The starting design is a 93-residue minibinder with three helices, set against a STAS domain-containing protein from Mycobacteriaceae.

Target sequence: MPAEVRACSRHLATVVSVRGEVTAADVDAVVEQVRRFVLPDTAFVLDLSRLTDVAPEGAALLTVIDDDCAAAGVEWALVSGPAAEALLDEPIRDRLLPLVKSVADALHDFADAMTTRRSLLLPMLKRSA

Starting design: MSELKKLLKEMREYLLKKLKETSKEPGFTAEKLAKGVSYVLISQRRAAKFLERLAEEGEGKYSPEEIEKLAKKALKKAIKEAEEYIEKLKKKQ

The two are predicted to dock like this:
Amino acid sequence: MPAEVRACSRHLATVVSVRGEVTAADVDAVVEQVRRFVLPDTAFVLDLSRLTDVAPEGAALLTVIDDDCAAAGVEWALVSGPAAEALLDEPIRDRLLPLVKSVADALHDFADAMTTRRSLLLPMLKRSA
Amino acid sequence: MSELKKLLKEMREYLLKKLKETSKEPGFTAEKLAKGVSYVLISQRRAAKFLERLAEEGEGKYSPEEIEKLAKKALKKAIKEAEEYIEKLKKKQ
Repeated sequence: MPAEVRACSRHLATVVSVRGEVTAADVDAVVEQVRRFVLPDTAFVLDLSRLTDVAPEGAALLTVIDDDCAAAGVEWALVSGPAAEALLDEPIRDRLLPLVKSVADALHDFADAMTTRRSLLLPMLKRSA
Repeated sequence: MSELKKLLKEMREYLLKKLKETSKEPGFTAEKLAKGVSYVLISQRRAAKFLERLAEEGEGKYSPEEIEKLAKKALKKAIKEAEEYIEKLKKKQ
């Protein structure tokens, strides 16, 4: 089954799901399809729970998204799965990827983070004025 | 484990203090401050998620000393990266 990328816009985040098989030959195409959804001012969820197989080169999906999110200041979460777990060993472990158990948990975490961010930032802005 | 939670709290407090001090530099905009706050929170959340996984997977498999060593290594790396980000905010847009 070829890899299929689906995206769904939610209130607090873009949720991108990758299903099927990611092969060495199509990794770059999958990465480009996914990274388009890393948008400023919106949190990002990468859901790999429905992958059935992934070549080792699929680690690029994780590293590219992590780098893009860091560069854009976008908070993101990773929902893993049986196939994707193989990608989470060394050296990827050193990146401290933001694993969560589910999309629902990710969205809950993002809502909490938004509240926390607001409560911290407002006092700092008022004082600097 | 309570020590690790204390380290996460100290991490946030340290990094926000550093960001606040840096924000007093001439030319440091509110936009840069907002980016810095977001980065510190993201960095701390990533470290916290790693520590949660380490505690779940490490129980019964690693010694308490090994878990503590891995946790401290992860926190040190996260702090260093956040400090570097804050320093880059000082330079330019």

The binder's second helix makes most of the contacts. Its Leu33, Ala34 and Leu41, with Leu16 from the first helix, lie along a largely hydrophobic helical stretch of the target, from Thr116 to Leu125. Further along, the binder's Arg45, Arg46, Lys49 and Arg53 pair with acidic target residues, while its Phe50 and Ala74 rest against Leu96 in a target loop.

Nothing here was measured: every structure and outcome is a computed prediction. Each round makes swaps in the binder and is compared with the reference, the best design so far.

## Round 1: L33Y and R46L

Do L33Y and R46L reduce affinity for the target? Yes, predicted affinity falls. The binder's Arg46 forms a salt bridge with the target's Asp66 and hydrogen bonds to the backbone of its Arg95 and Leu96. Leucine can do neither and keeps only a contact with target Pro98. Tyr33, meanwhile, loses target Leu125. Either swap could be responsible, and the starting design remains the reference.

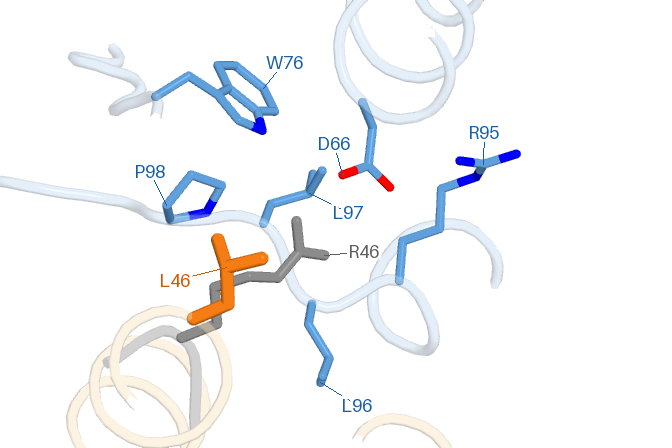
R46L beside the target's Asp66, Arg95, Leu96 and Pro98, with the old side chain gray, the new one orange and target residues blue. Only one of the repeated predictions is pictured each time, with dashes for its possible hydrogen bonds; the text goes by what most predictions agree on, which may be fewer bonds.

## Round 2: R46E and E56V

Are R46E and E56V neutral for binding? No, they are predicted to be highly detrimental, and no reliable complex emerges. Glutamate at binder position 46 would bring negative charge toward the target's Asp66, and Val56 cannot keep the salt bridge to target Lys101. Both are plausible costs, and neither swap is kept.

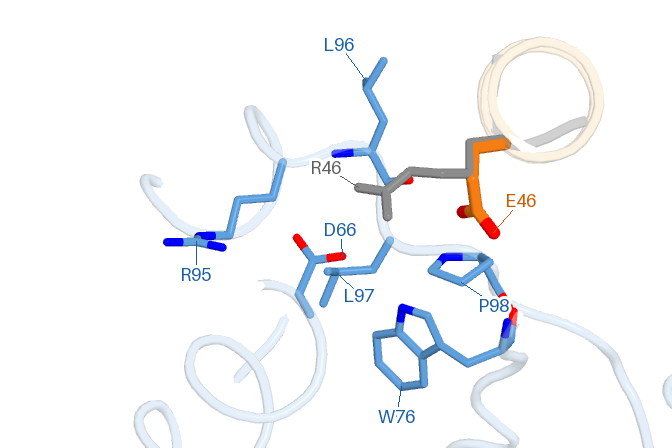
R46E laid onto the earlier design's pose, near the target's Asp66, Arg95 and Leu96.

## Round 3: L19W and L41Y

Is it true that L19W and L41Y would impair recognition? Yes, severely, according to the prediction, which cannot place the binder with confidence. In the reference, the binder's Leu41 nestles against the target's Thr116, Arg117 and Leu120, while Leu19 grazes target Met124. The larger aromatic rings may not fit, and both are dropped.

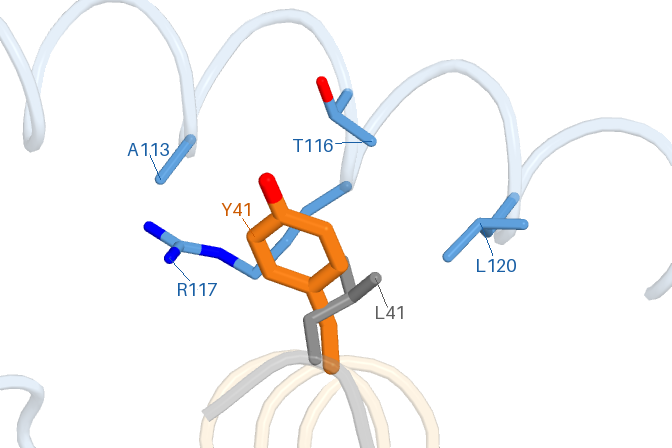
L41Y with the target's Thr116, Arg117 and Leu120.

## Round 4: S38N and A74L

If we introduce S38N and A74L, does binding go down? No, it is predicted to hold about steady. The binder's Asn38 adds hydrogen bonds to the target's Arg117 and Gly73 backbone, and Leu74 touches target Leu96 as alanine did. The added contacts bring no clear gain, so the reference stays.

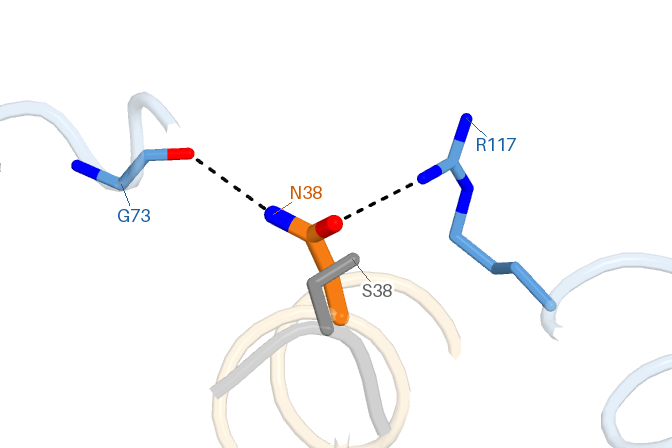
S38N with the target's Gly73 and Arg117.

## Round 5: A30V and R45L

Do A30V and R45L lower affinity? Yes, modelled affinity decreases. The binder's Val30 makes closer contact with the target's Leu125, but Leu45 gives up arginine's salt bridges to target Glu75 and Asp109. Leaving those acids without this partner probably outweighs the extra packing. The pair is set aside.

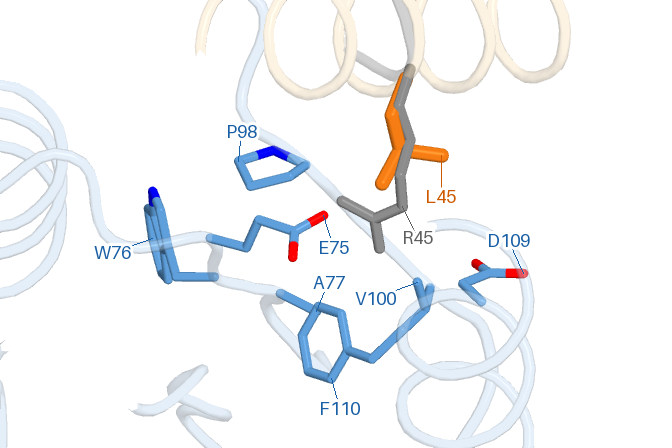
R45L near the target's Glu75 and Asp109.

## Round 6: R53I and E56Y

Are R53I and E56Y a neutral change? No, they are predicted to hurt, and the binder's placement becomes uncertain. In the reference, its Arg53 pairs with the target's Glu85 and leans on target Leu99, while its Glu56 pairs with target Lys101. Removing both charges may loosen this end of the helix. Neither swap is adopted.

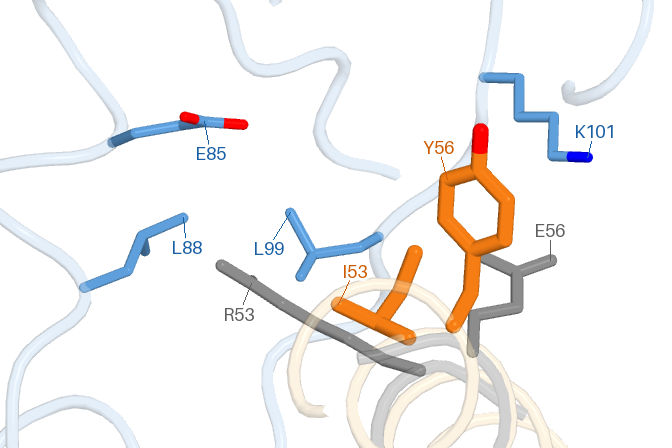
R53I and E56Y with the target's Glu85, Leu99 and Lys101.

## Round 7: E3F and A78I

Would E3F and A78I impair recognition? No, predicted recognition improves. The binder's Ala78 scarcely reaches the target's Leu96, whereas the longer isoleucine settles against it. That hydrophobic contact is a likely source of the gain, though Phe3, which has no lasting target contact, could help indirectly. The binder's Arg46 loses its bridge to target Asp66, yet this design becomes the reference.

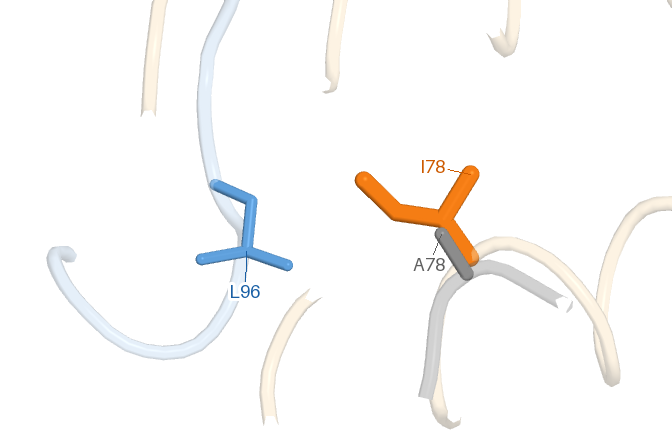
A78I next to the target's Leu96.

## Round 8: A34K and L41M

Does binding go down with A34K and L41M? Yes, it is predicted to drop. The binder's Lys34 trades contact with the target's Leu121 for a salt bridge to target Asp41. Its Met41 leaves target Arg117 and Leu120 for Glu75 and Ala113. The new contacts apparently cannot replace the grip on the target's leucines, and the reference stands.

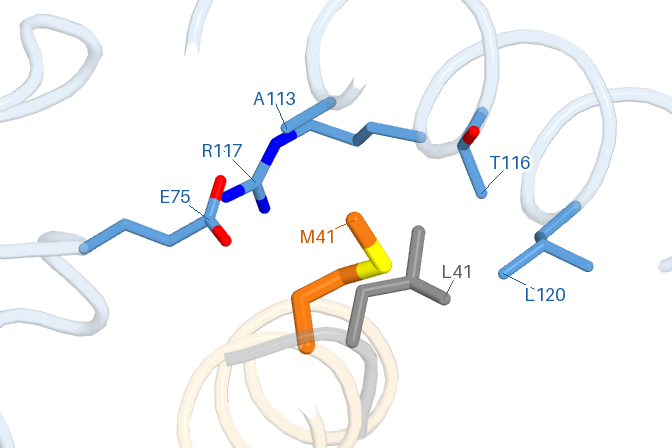
L41M among the target's Glu75, Ala113, Thr116, Arg117 and Leu120.

## Round 9: A34F and V37E

Do A34F and V37E reduce affinity? Yes, predicted affinity falls sharply. The binder's Val37 sits against the target's Leu120 and Met124, while glutamate shifts to target Leu121, a poor partner for a charge. Phe34 moves from that leucine to target Arg117, and the binder's Leu41 loses target Thr116 and Leu120. Bulk and charge together seem to disturb the patch, so both swaps are discarded.

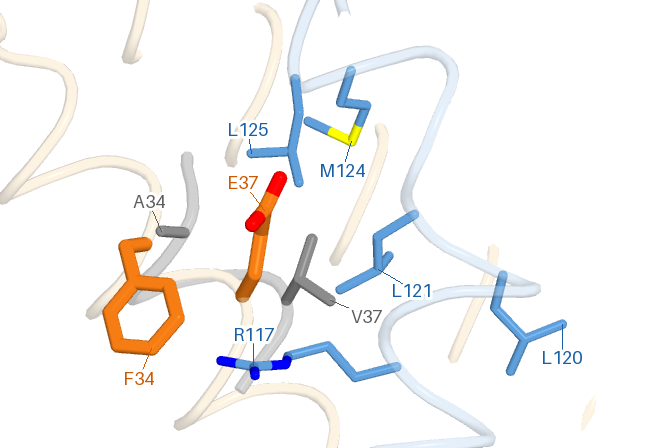
V37E and A34F with the target's Arg117, Leu120, Leu121 and Met124.

## Round 10: S38N and Q44P

Are S38N and Q44P neutral? No, the prediction is far worse, with no dependable binding pose. S38N was tolerated in round 4, so suspicion falls on the proline. The binder's Gln44 has no steady partner on the target, but it lies within the main binding helix, where proline would break the backbone hydrogen bonding. The reference is unchanged.

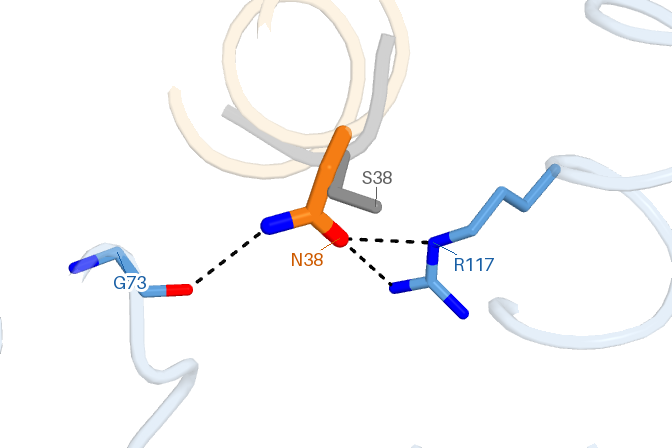
S38N near the target's Gly73 and Arg117.

## Round 11: R46L and F50V

Is it true that R46L and F50V would harm recognition? Yes, the predicted harm is large, and the docking is no longer trustworthy. The binder's Arg46 and Phe50 both engage the target's Leu96, the arginine also hydrogen bonding to the loop's backbone. Leucine cannot make those bonds and valine has less reach, which probably releases the loop. Neither is kept.

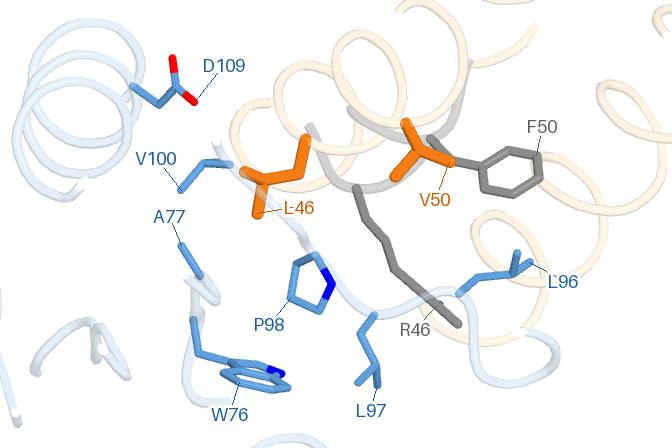
R46L and F50V with the target's Leu96, Leu97 and Pro98.

## Round 12: M11L and A74G

If we make M11L and A74G, does binding go down? No, it is predicted to go up. Binder position 11 has no stable target contact before or after, and Gly74 only brushes the target's Leu96, which alanine touched more fully. The contacts do not explain this gain. Both swaps enter the new reference.

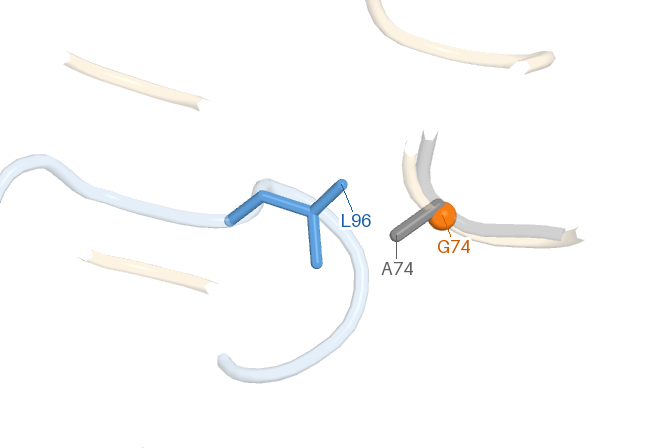
A74G beside the target's Leu96.

## Round 13: E57R and K77I

Do E57R and K77I cost affinity? Yes, a great deal in the model. The binder's Glu57 forms a salt bridge with the target's Arg93, while arginine there sits near the like charge of target Arg95. Ile77 keeps lysine's contact with target Leu96, so the charge reversal looks the likelier cause. The pair is dropped.

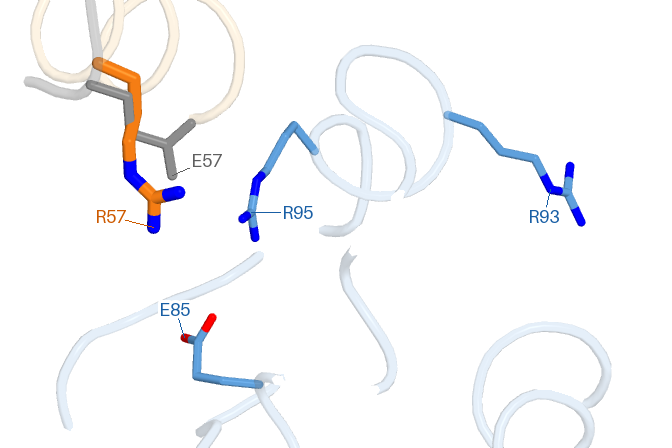
E57R near the target's Arg93 and Arg95.

## Round 14: S38E and G74A

Are S38E and G74A neutral for binding? No, they are predicted to be detrimental. The binder's Glu38 lies against the target's Arg117 without forming a salt bridge, and Ala74 regains contact with target Leu96. Elsewhere, the binder's Arg45 and Arg53 lose their bridges to target Asp109 and Glu85, which may account for the decline. The reference keeps Ser38 and Gly74.

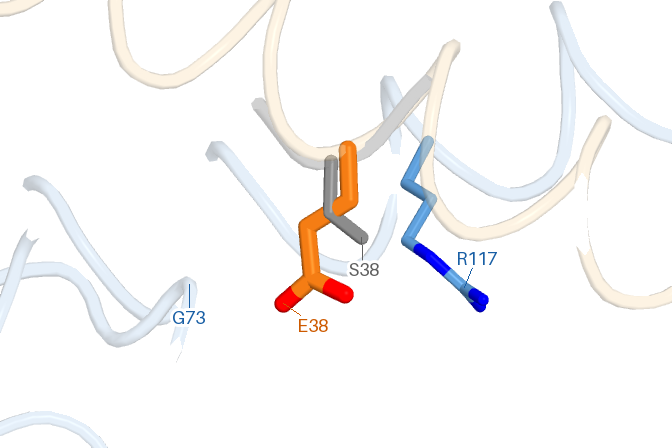
S38E with the target's Gly73 and Arg117.

## Round 15: A34G and E56D

Would A34G and E56D impair recognition? Yes, modelled recognition suffers. The binder's Gly34 gains a backbone hydrogen bond to the target's Arg117 but has no methyl group to offer target Leu121. Asp56, shorter than glutamate, no longer pairs with target Lys101. Either loss could matter, and neither swap stays.

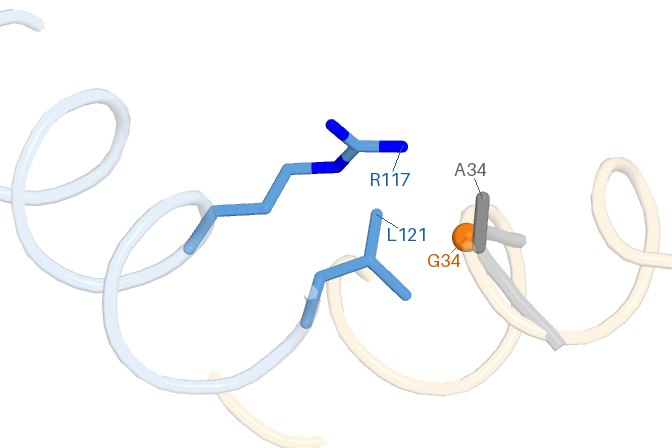
A34G with the target's Arg117 and Leu121.

## Round 16: L41N and E57S

Does binding drop with L41N and E57S? Yes, steeply in the prediction, which settles on no convincing complex. Asparagine at binder position 41 would put a polar amide against the target's Leu120, and Ser57 cannot form a salt bridge with target Arg93. Both plausibly contribute, and the reference holds.

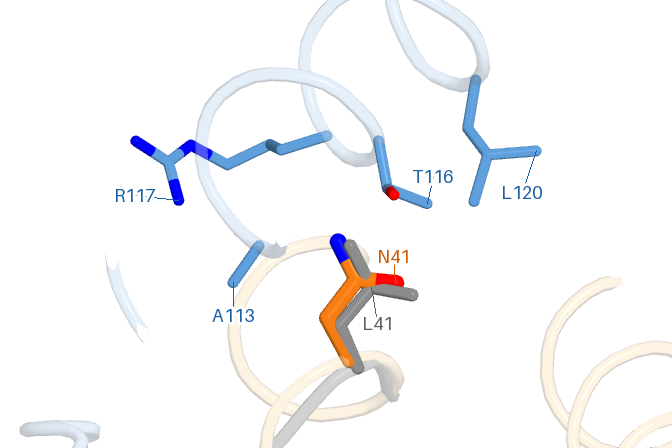
L41N laid onto the earlier design's pose, by the target's Thr116, Arg117 and Leu120.

## Round 17: E81A and K92M

Do E81A and K92M reduce affinity? No, predicted affinity increases. Neither binder position holds a steady target contact, so the effect is probably indirect. The binder's Arg46 regains its bridge to the target's Asp66, and its Lys77 leaves target Leu96 to pair with Asp94, while its Glu56 lets go of target Lys101. This design becomes the reference.

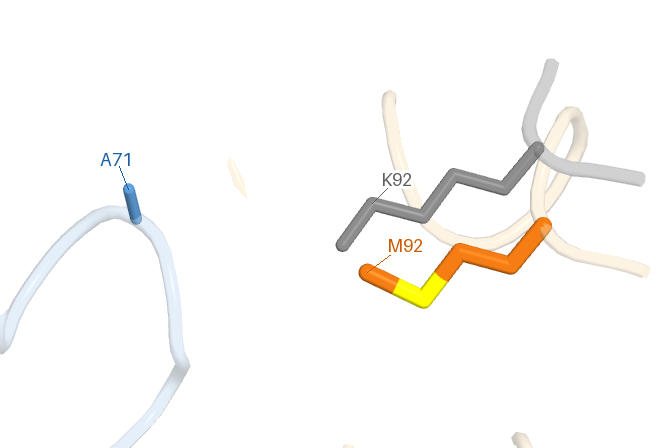
K92M with the target's Ala71.

## Round 18: F50W and K77N

Are F50W and K77N a neutral change? No, the predicted damage is large. The binder's Trp50 still touches the target's Leu96, but Asn77 loses the salt bridge to target Asp94, and the binder's Arg53 ends up near the like charge of target Arg93. Poorer charge matching or the larger ring could be responsible. Both swaps are left out.

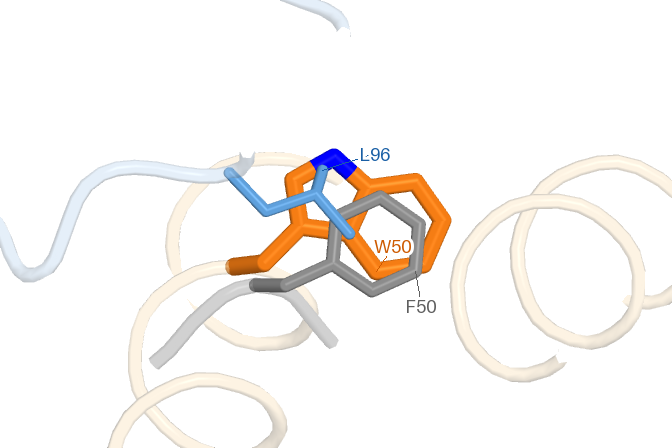
F50W against the target's Leu96.

## Round 19: I42V and R45M

Is it true that I42V and R45M would impair recognition? Yes, badly, the model suggests. The binder's Val42 keeps isoleucine's contact with the target's Glu75. Met45 touches target Phe110 but forfeits the salt bridges to Glu75 and Asp109 and a hydrogen bond to the Asp109 backbone. As in round 5, the missing arginine is the likely cause, and the reference stays.

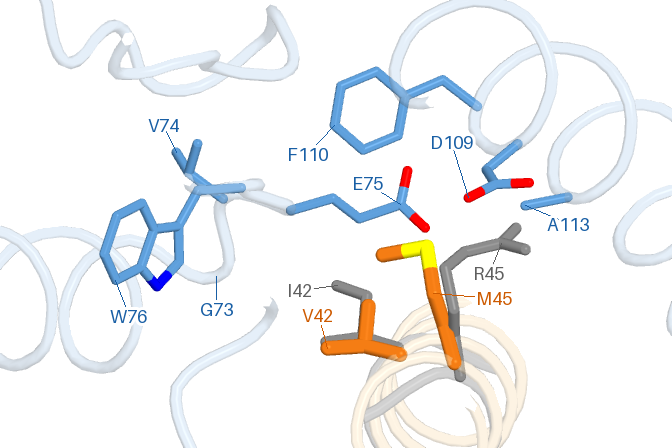
R45M and I42V with the target's Glu75, Asp109 and Phe110.

## What this target wants

The best design overall comes from round 17 and carries E3F, M11L, A74G, A78I, E81A and K92M. It is predicted to bind far better than the start, with a confidently modelled interface.

Final design: MSFLKKLLKELREYLLKKLKETSKEPGFTAEKLAKGVSYVLISQRRAAKFLERLAEEGEGKYSPEEIEKLAKKGLKKIIKAAEEYIEKLKKMQ

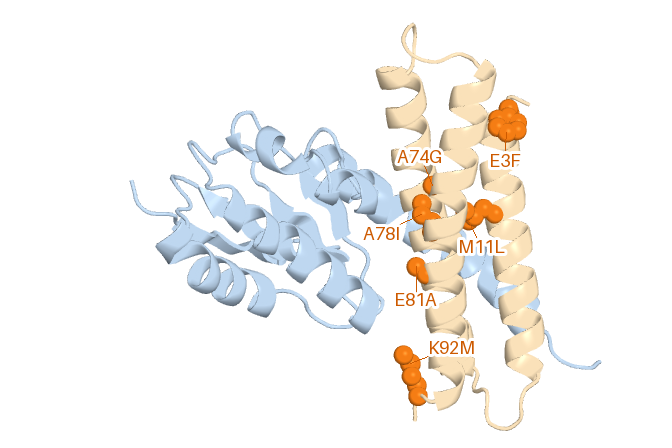
The final complex, with the target pale blue, the binder pale orange and the side chains that differ from the start as orange spheres.

Because the swaps came in pairs, single positions are judged by inference. Against the target's Leu120, Leu121 and Met124, the predictions favor modest hydrophobic side chains: the binder's Leu33, Ala34, Val37 and Leu41, backed by Leu16. Every design that altered one of those second-helix residues fared worse.

In the middle, they favor arginine at binder position 45, facing the target's Glu75 and Asp109, and at 46, facing its Asp66 and the backbone of Arg95 and Leu96. The binder's Lys49 also pairs with target Asp109. Around the target's Leu96, they favor Phe50 and Ile78 on the binder, with Lys77 reaching target Asp94 and Glu57 kept acidic near the loop's arginines.

The predictions argue against removing the central arginines, putting charge or bulk into the hydrophobic patch, and placing proline in the main helix. They favor preserving that core and adjusting its surroundings, since every gain came from swaps outside the second helix, mostly at positions with little or no target contact.